The binder covers a patch of a predicted ester cyclase from Pseudomonadota that is built mainly from strands, with loops and a helix along one side. Two binder helices lie across this surface, which mixes nonpolar side chains with histidines and a few charges. The structures and the effects on binding described here all come from computation, not experiment.

Target sequence: MPALAARNLQPPDAGKIKEVYAPNVQWHGPLMKELYGTASVTHQTLALIGMIPDGAWLPQHICSNPCDEGGTKVAVRWIIEGHHLGYGELGKPTGERLFVMGMSHYHIINGKIVDEWVIYDHLALLAQIKLGQMEEA

Starting binder sequence: HDDDDDDDDRMKREFKLPIRGALKRIREVLRMLPNDGSDSVRQMKRLMLRMLRSALKFMRDNDIDDDDLVDDILDIIDEVINR

This is the structural model for those sequences.
């Protein structure tokens, strides 16, 4: 099974970030976003929670491999679902149901995440909001 | 024997699923997008290009070697720029 850190990445659990991430973590996000350190990851997680407060992170497939350079690499394909209930990257809250598939790849050394790569279909979120607003208009 | 590739192949297959889904959605949205030069259209195209570049970076950073997928991404980038 993947390391405890991978299981503790479920939004909205911002309170566990210092427990699972290394202090100097490198976070390689979608849309070319790059973050460093647990404070930045915490702020990103809180922004997500604020935007989708009923959000559920649902792992769909998990696999892991030892890393020749040390530690373990864990890959998770996941779904996030919830509702657009707060302000953020998606703008004013619309109430629309959100559903997006994504991937996370973790490099874990000594029980802590030192690198994380994330990709997801950001356009799905915008399409769900736009299509919902069109139907209501 | 070649058992070492099984877990690596599974991982790489899982990475490609959300990438391929996003590419399909970008093509679908691009077909419906008005070609009117508006700020809204330009912002959508910029988002698509950032998604496509991010997919290439993700593949590179995670050693996903798939020439057909790379070619597909590059084709869509060209389509977004030239439409």
């Amino acid at each position: 099974m993947p390391a405890l850190a991978a299981r503790n990445l479920q939004p909205p659990d911002a309170g566990k970030i210092k427990e699972v991430y290394a202090p100097n973590v490198q976070w390689h996000g979608p849309l070319m976003k790059e973050l460093y350190g647990t404070a930045s990851v915490t702020h990103q997680t809180l922004a997500l929670i604020g935007m989708i407060p009923d959000g559920a992170w649902l792992p769909q497939h998990i696999c892991s491999n030892p890393c020749d350079e040390g530690g373990t690499k864990v890959a998770v394909r996941w779904i996030i679902e919830g509702h657009h209930l707060g302000y953020g990257e998606l703008g004013k809250p619309t109430g629309e149901r959100l559903f997006v598939m994504g991937m996370s790849h973790y490099h874990i050394i000594n029980g802590k995440i030192v690198d994380e790569w994330v990709i997801y279909d950001h356009l799905a979120l915008l399409a769900q909001i736009k299509l919902g607003q069109m139907e209501e208009a | 024997h070649d058992d070492d590739d099984d877990d690596d192949d599974r991982m790489k297959r899982e990475f490609k699923l959300p990438i391929r889904g996003a590419l399909k959605r970008i093509r679908e949205v691009l077909r419906m997008l008005p070609n009117d030069g508006s700020d809204s259209v330009r912002q959508m195209k910029r988002l698509m290009l950032r998604m496509l570049r991010s997919a290439l970076k993700f593949m590179r950073d995670n050693d996903i070697d798939d020439d057909d997928l790379v070619d597909d991404i590059l084709d869509i980038i060209d389509e977004v720029i030239n439409r």

The binder's first helix runs from target H61 and C63, past R77 and M103, to D121 and L123. Its second helix returns over target L31, M32, W117 and H105. Every substitution is in the binder, and each design is compared with the incumbent, the best design so far. Substitutions come in pairs, so explanations are inferences.

The first design, L to G at position 47 with S to L at position 54, underperforms the starting binder by far in silico. No reliable pose emerges. Glycine removes a side chain lying against target L31 and H122 and tends to loosen helices, while leucine lacks the hydroxyl with which serine can hydrogen-bond to the target's L31 backbone.

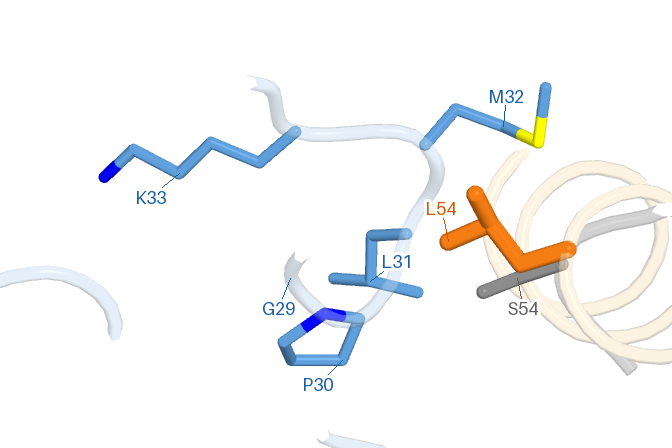
S to L at position 54 near target P30, L31 and M32, with the old side chain gray, the new one orange and target residues blue. Here and below, any dashes link polar atoms that lie close in one sampled model; the text follows the consensus of the predictions, so the two can differ.

With I to L at position 19 and R to I at position 53, the design underperforms in silico. The original residues only graze target I119 and M32, respectively, yet the binder docks differently. Such marginal contacts do not explain the result.

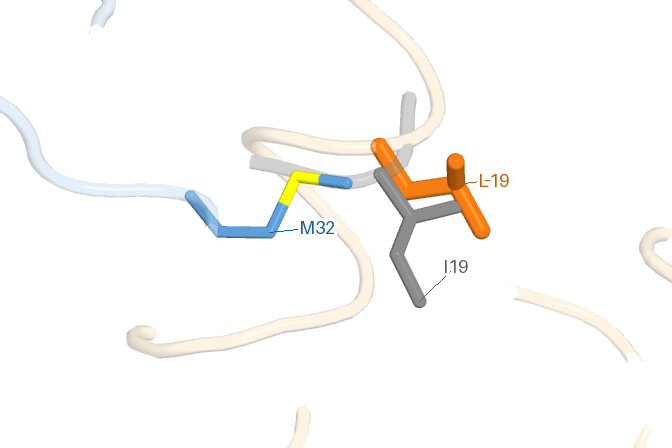
I to L at position 19, with target M32.

Combining A to M at position 22 with S to Y at position 54 outperforms in silico, and this design becomes the incumbent. Methionine keeps alanine's contact with target D121. Tyrosine gives up serine's hydrogen bond to target L31 but bonds to the backbone of H28 and V118, and rests against G29, P30, M32, V118 and I119. A ring with a polar tip seems suited to a site offering both nonpolar surface and exposed backbone, although methionine may share the credit.

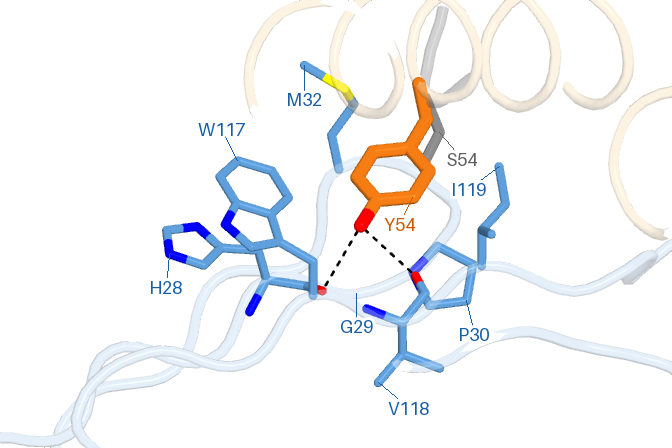
S to Y at position 54 among target H28, P30, M32, V118 and I119.

R to W at position 25 plus D to F at position 61 underperforms heavily in silico. The binder has no dependable placement. Tryptophan cannot reproduce arginine's salt bridge with target D121, and phenylalanine puts a bulky ring where aspartate meets target W117.

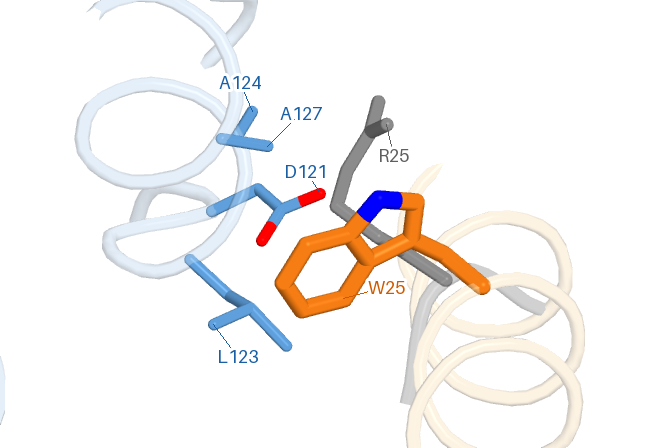
R to W at position 25 beside target D121, L123 and A124.

The design with M to R at position 51 and Y to I at position 54 also underperforms by a wide margin in silico. Its pose is unresolved. Arginine brings charge to a methionine site against target H122 and L123, and isoleucine has neither tyrosine's reach nor its hydroxyl.

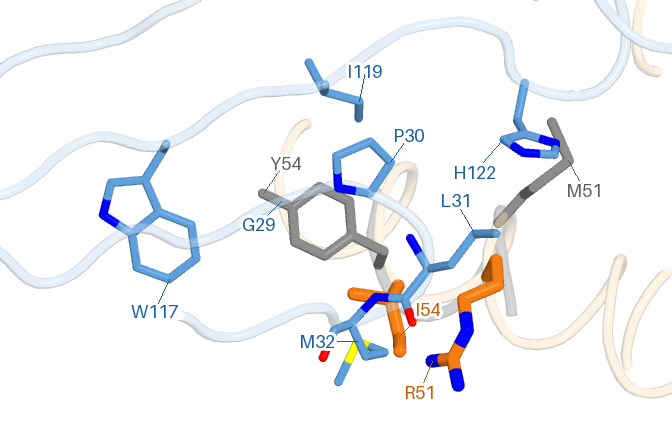
Y to I at position 54 and M to R at position 51, near target M32, I119 and H122.

D to Q at position 8 with E to D at position 14 outperforms in silico and is carried forward. Position 8 has no lasting target contact before or after. The shorter acid at position 14 keeps the salt bridge to target R77, lies against that residue and adds a hydrogen bond to target H61, suggesting a closer fit. Binder F15 also reaches target I62.

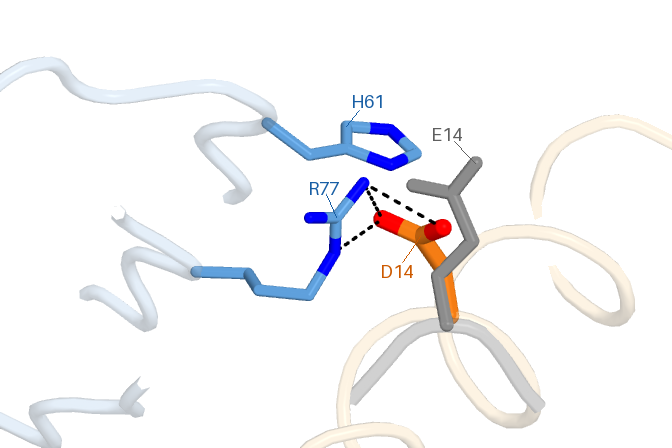
E to D at position 14, with target H61 and R77.

Changing M to Q at position 22 and R to H at position 50 gives a design that underperforms severely in silico. As the pose shifts, glutamine trades methionine's contact with target D121 for a hydrogen bond to the Y120 backbone. The shorter histidine loses arginine's packing and backbone hydrogen bond at target L31, a loss the new bond apparently cannot offset.

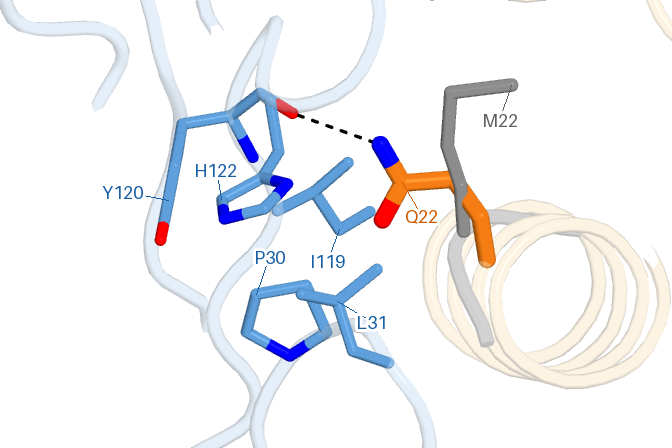
M to Q at position 22 near target I119, Y120 and H122.

M to L at position 11 and R to N at position 25 together underperform greatly in silico. Leucine holds target H61 but no longer reaches C63. Asparagine hydrogen-bonds to target D121, but lacks arginine's charge and its contacts with L123 and A124. Both replacements may simply be too short.

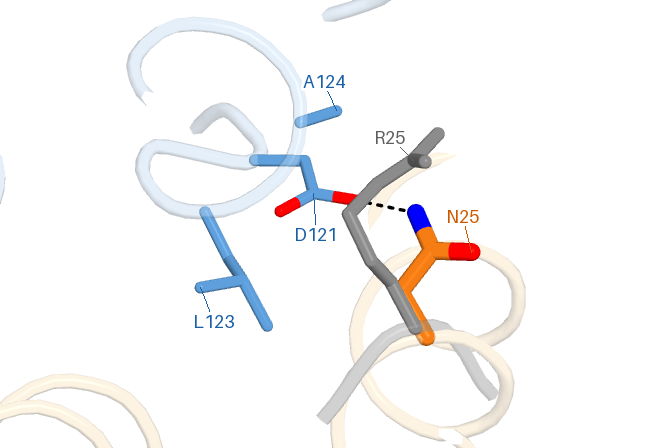
R to N at position 25, with target D121, L123 and A124.

Pairing R to Q at position 25 with L to F at position 47 likewise falls far short, underperforming in silico. No credible complex is predicted. Neutral glutamine forfeits the salt bridge to target D121, and phenylalanine may crowd target L31 and H122.

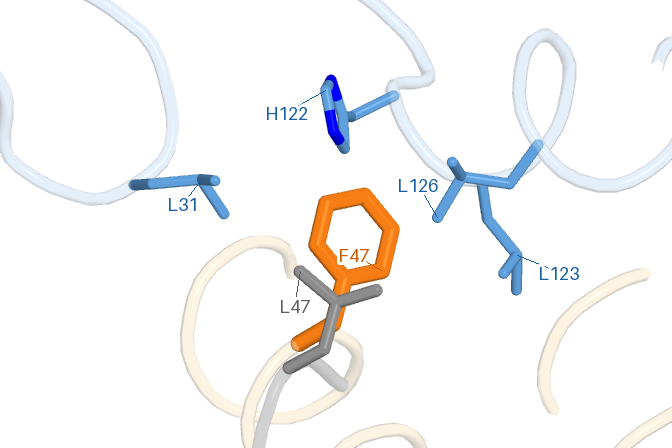
L to F at position 47 near target L31, H122 and L123.

For I to T at position 19 and F to L at position 58, the result is marked underperformance in silico. The binder settles elsewhere, with neither residue holding the target. Isoleucine's contact with target I119 disappears, as does phenylalanine's spread across M103, W117, V118 and I119, suggesting that this strand surface needs nonpolar bulk.

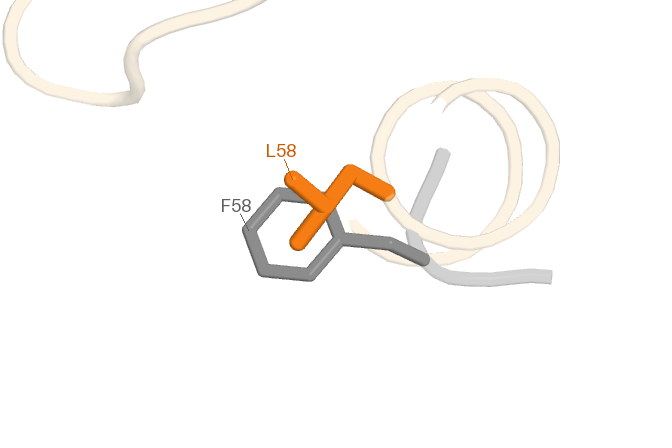
F to L at binder position 58.

A design carrying K to W at position 57 and N to H at position 62 underperforms sharply in silico. Tryptophan keeps target W117 and exchanges M32 for H28. Histidine stays against target H105 and W117 but loses asparagine's hydrogen bond to H105. The pose moves and binder D61 leaves target W117, perhaps displaced by the added rings.

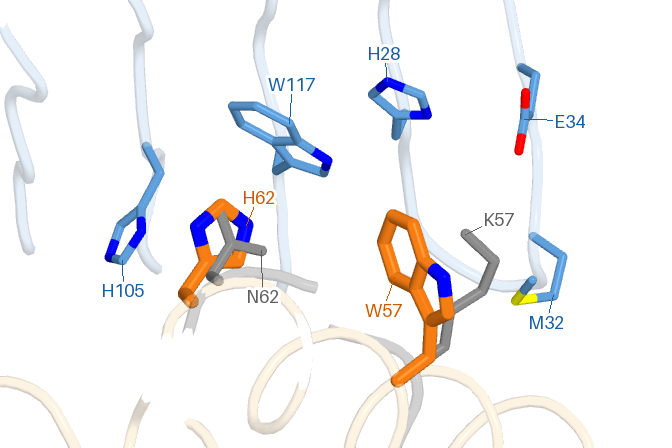
N to H at position 62 and K to W at position 57, with target H28, M32, H105 and W117.

R to Y at position 25 with N to Q at position 62 underperforms by far in silico. Tyrosine finds target L31, H122, L123 and L126 but abandons the D121 salt bridge. Glutamine hydrogen-bonds to target N65 and H105 while losing W117. The new contacts appear to be poor replacements for the old.

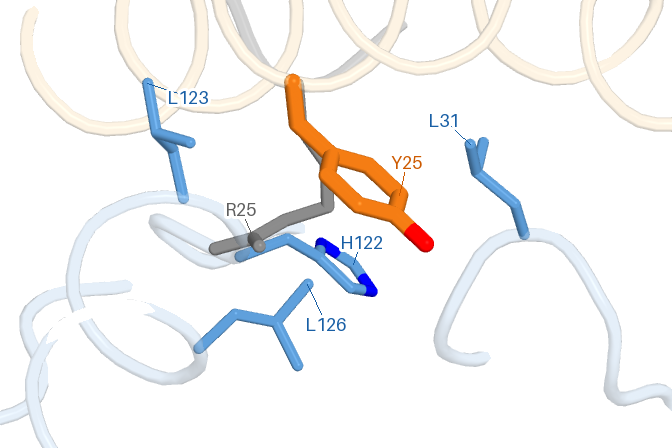
R to Y at position 25 among target L31, H122, L123 and L126.

With F to K at position 15 and A to V at position 55, the design underperforms drastically in silico. Phenylalanine covers a broad target patch including C63, A75, V76 and M103, whereas lysine makes no stable contact in the new pose, plausibly because charge suits that patch badly. Position 55 merely brushes the target either way.

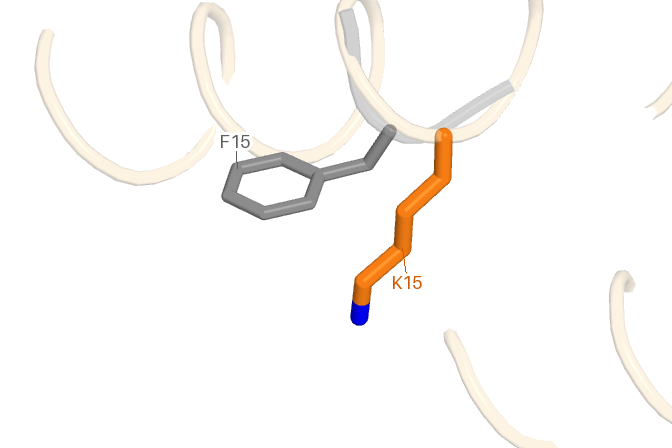
F to K at binder position 15.

L to F at position 47, now with D to R at position 61, underperforms in silico. In a shifted pose, phenylalanine leaves target L31 and H122 for R77 and M101 to M103. Arginine loses aspartate's contact with target W117, and binder N62 no longer hydrogen-bonds to target H105. The ring may fit only by disturbing other contacts.

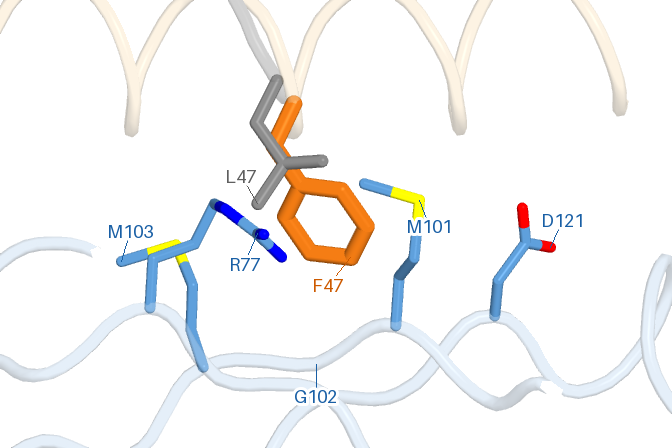
L to F at position 47, with target R77, M101, G102 and M103.

M to Q at position 11 alongside F to I at position 58 underperforms substantially in silico. Both residues come away from the target as the binder reorients. Each helix probably loses a nonpolar anchor, the first at target H61 and C63, the second around W117 and I119.

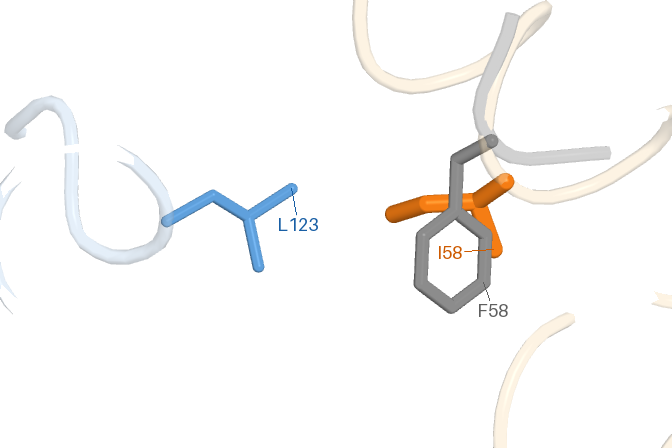
F to I at position 58, with target L123.

F to L at position 58, this time with N to S at position 62, underperforms by a large margin in silico. Leucine retains target M103, W117 and I119 but misses V118, while serine keeps the H105 hydrogen bond but misses W117. Smaller side chains seem to pack less fully, even though binder D63 gains a salt bridge to target K73.

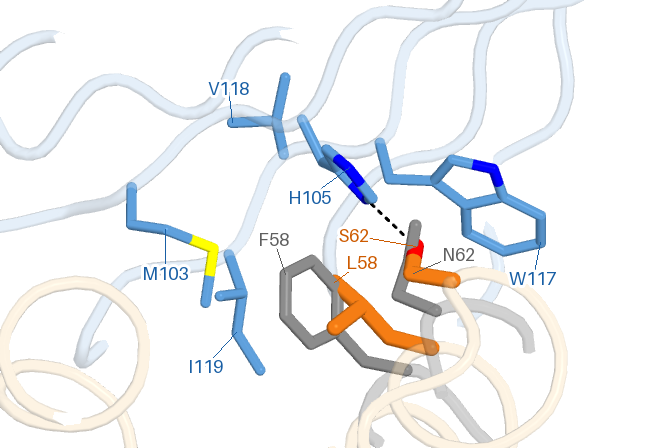
F to L at position 58 and N to S at position 62, with target M103, H105, W117 and I119.

The combination of R to K at position 25 and L to A at position 47 underperforms heavily in silico. Its placement is uncertain. Lysine preserves the charge facing target D121 but lacks arginine's broad hydrogen-bonding head, and alanine is probably too small to reach target L31 and H122.

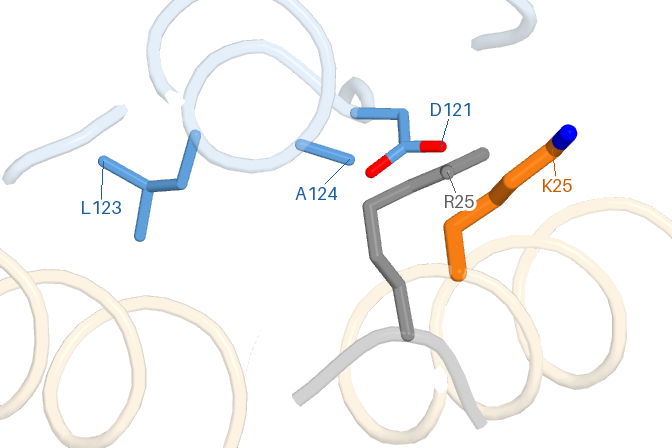
R to K at position 25 beside target D121, L123 and A124.

D to N at position 4 with P to L at position 18 outperforms in silico and replaces the incumbent. Position 4, previously free, now skims target S64 to P66. Leucine keeps target G102 and exchanges R77 and M101 for M103 and I119, good partners for a nonpolar side chain. Removing proline may also steady the first helix. Binder M11 gains target A75 and V76, although binder D14 and F15 lose target H61.

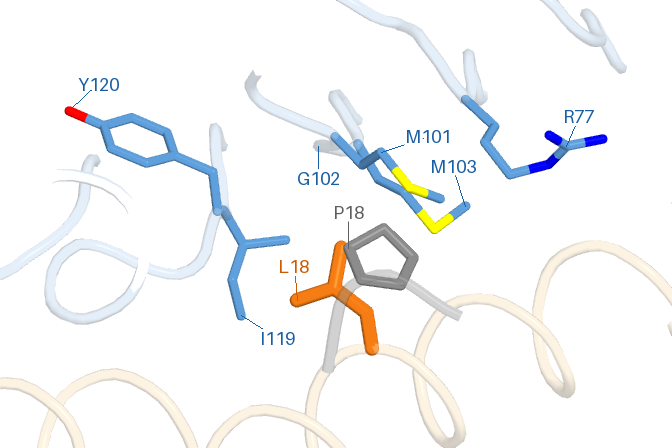
P to L at position 18, with target R77, G102, M103 and I119.

R to K at position 25 together with M to T at position 44 underperforms greatly in silico. Lysine touches target L123 but loses A124 and the D121 salt bridge, so positive charge alone appears insufficient. The shorter threonine loses methionine's contact with target L123.

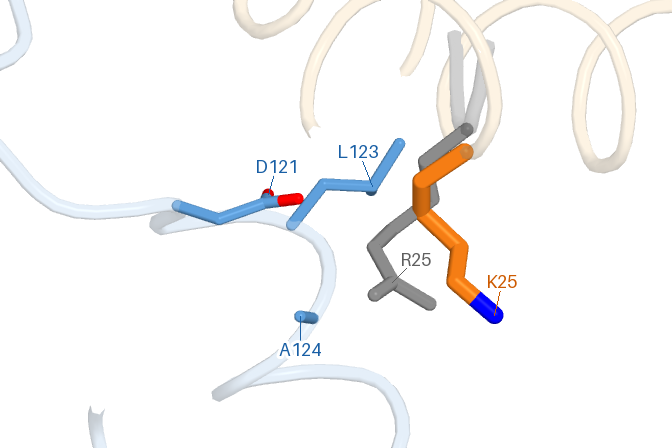
R to K at position 25, with target D121, L123 and A124.

The best design is therefore the one that introduces N4 and L18, while retaining Q8, D14, M22 and Y54. It far outperforms the starting binder in silico, and its interface is predicted with confidence.

Final binder sequence: HDDNDDDQDRMKRDFKLLIRGMLKRIREVLRMLPNDGSDSVRQMKRLMLRMLRYALKFMRDNDIDDDDLVDDILDIIDEVINR

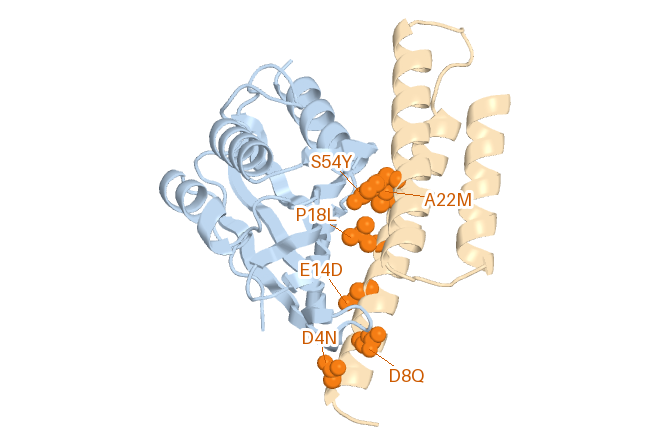
The final complex, with the target pale blue, the binder pale orange and side chains that differ from the start as orange spheres.

The predictions favor a nonpolar center with well-matched polar groups around it. On the binder's first helix, M11, F15, L18 and M22 cover the target from C63 through M103 to I119, flanked by a short acid at position 14 for target R77 and arginine at position 25 for target D121. On the second, they favor tyrosine at position 54 to reach the target backbone, phenylalanine at 58 over target W117 and I119, and asparagine at 62 for target H105. Medium-sized nonpolar residues at binder positions 44, 47 and 51 suit target H122 and L123. With the caution that no substitution is tested alone, the predictions argue against replacing binder R25, even with lysine, exchanging the aromatics at 54 and 58 for aliphatic residues, resizing L47, or putting charge at positions 15 and 51.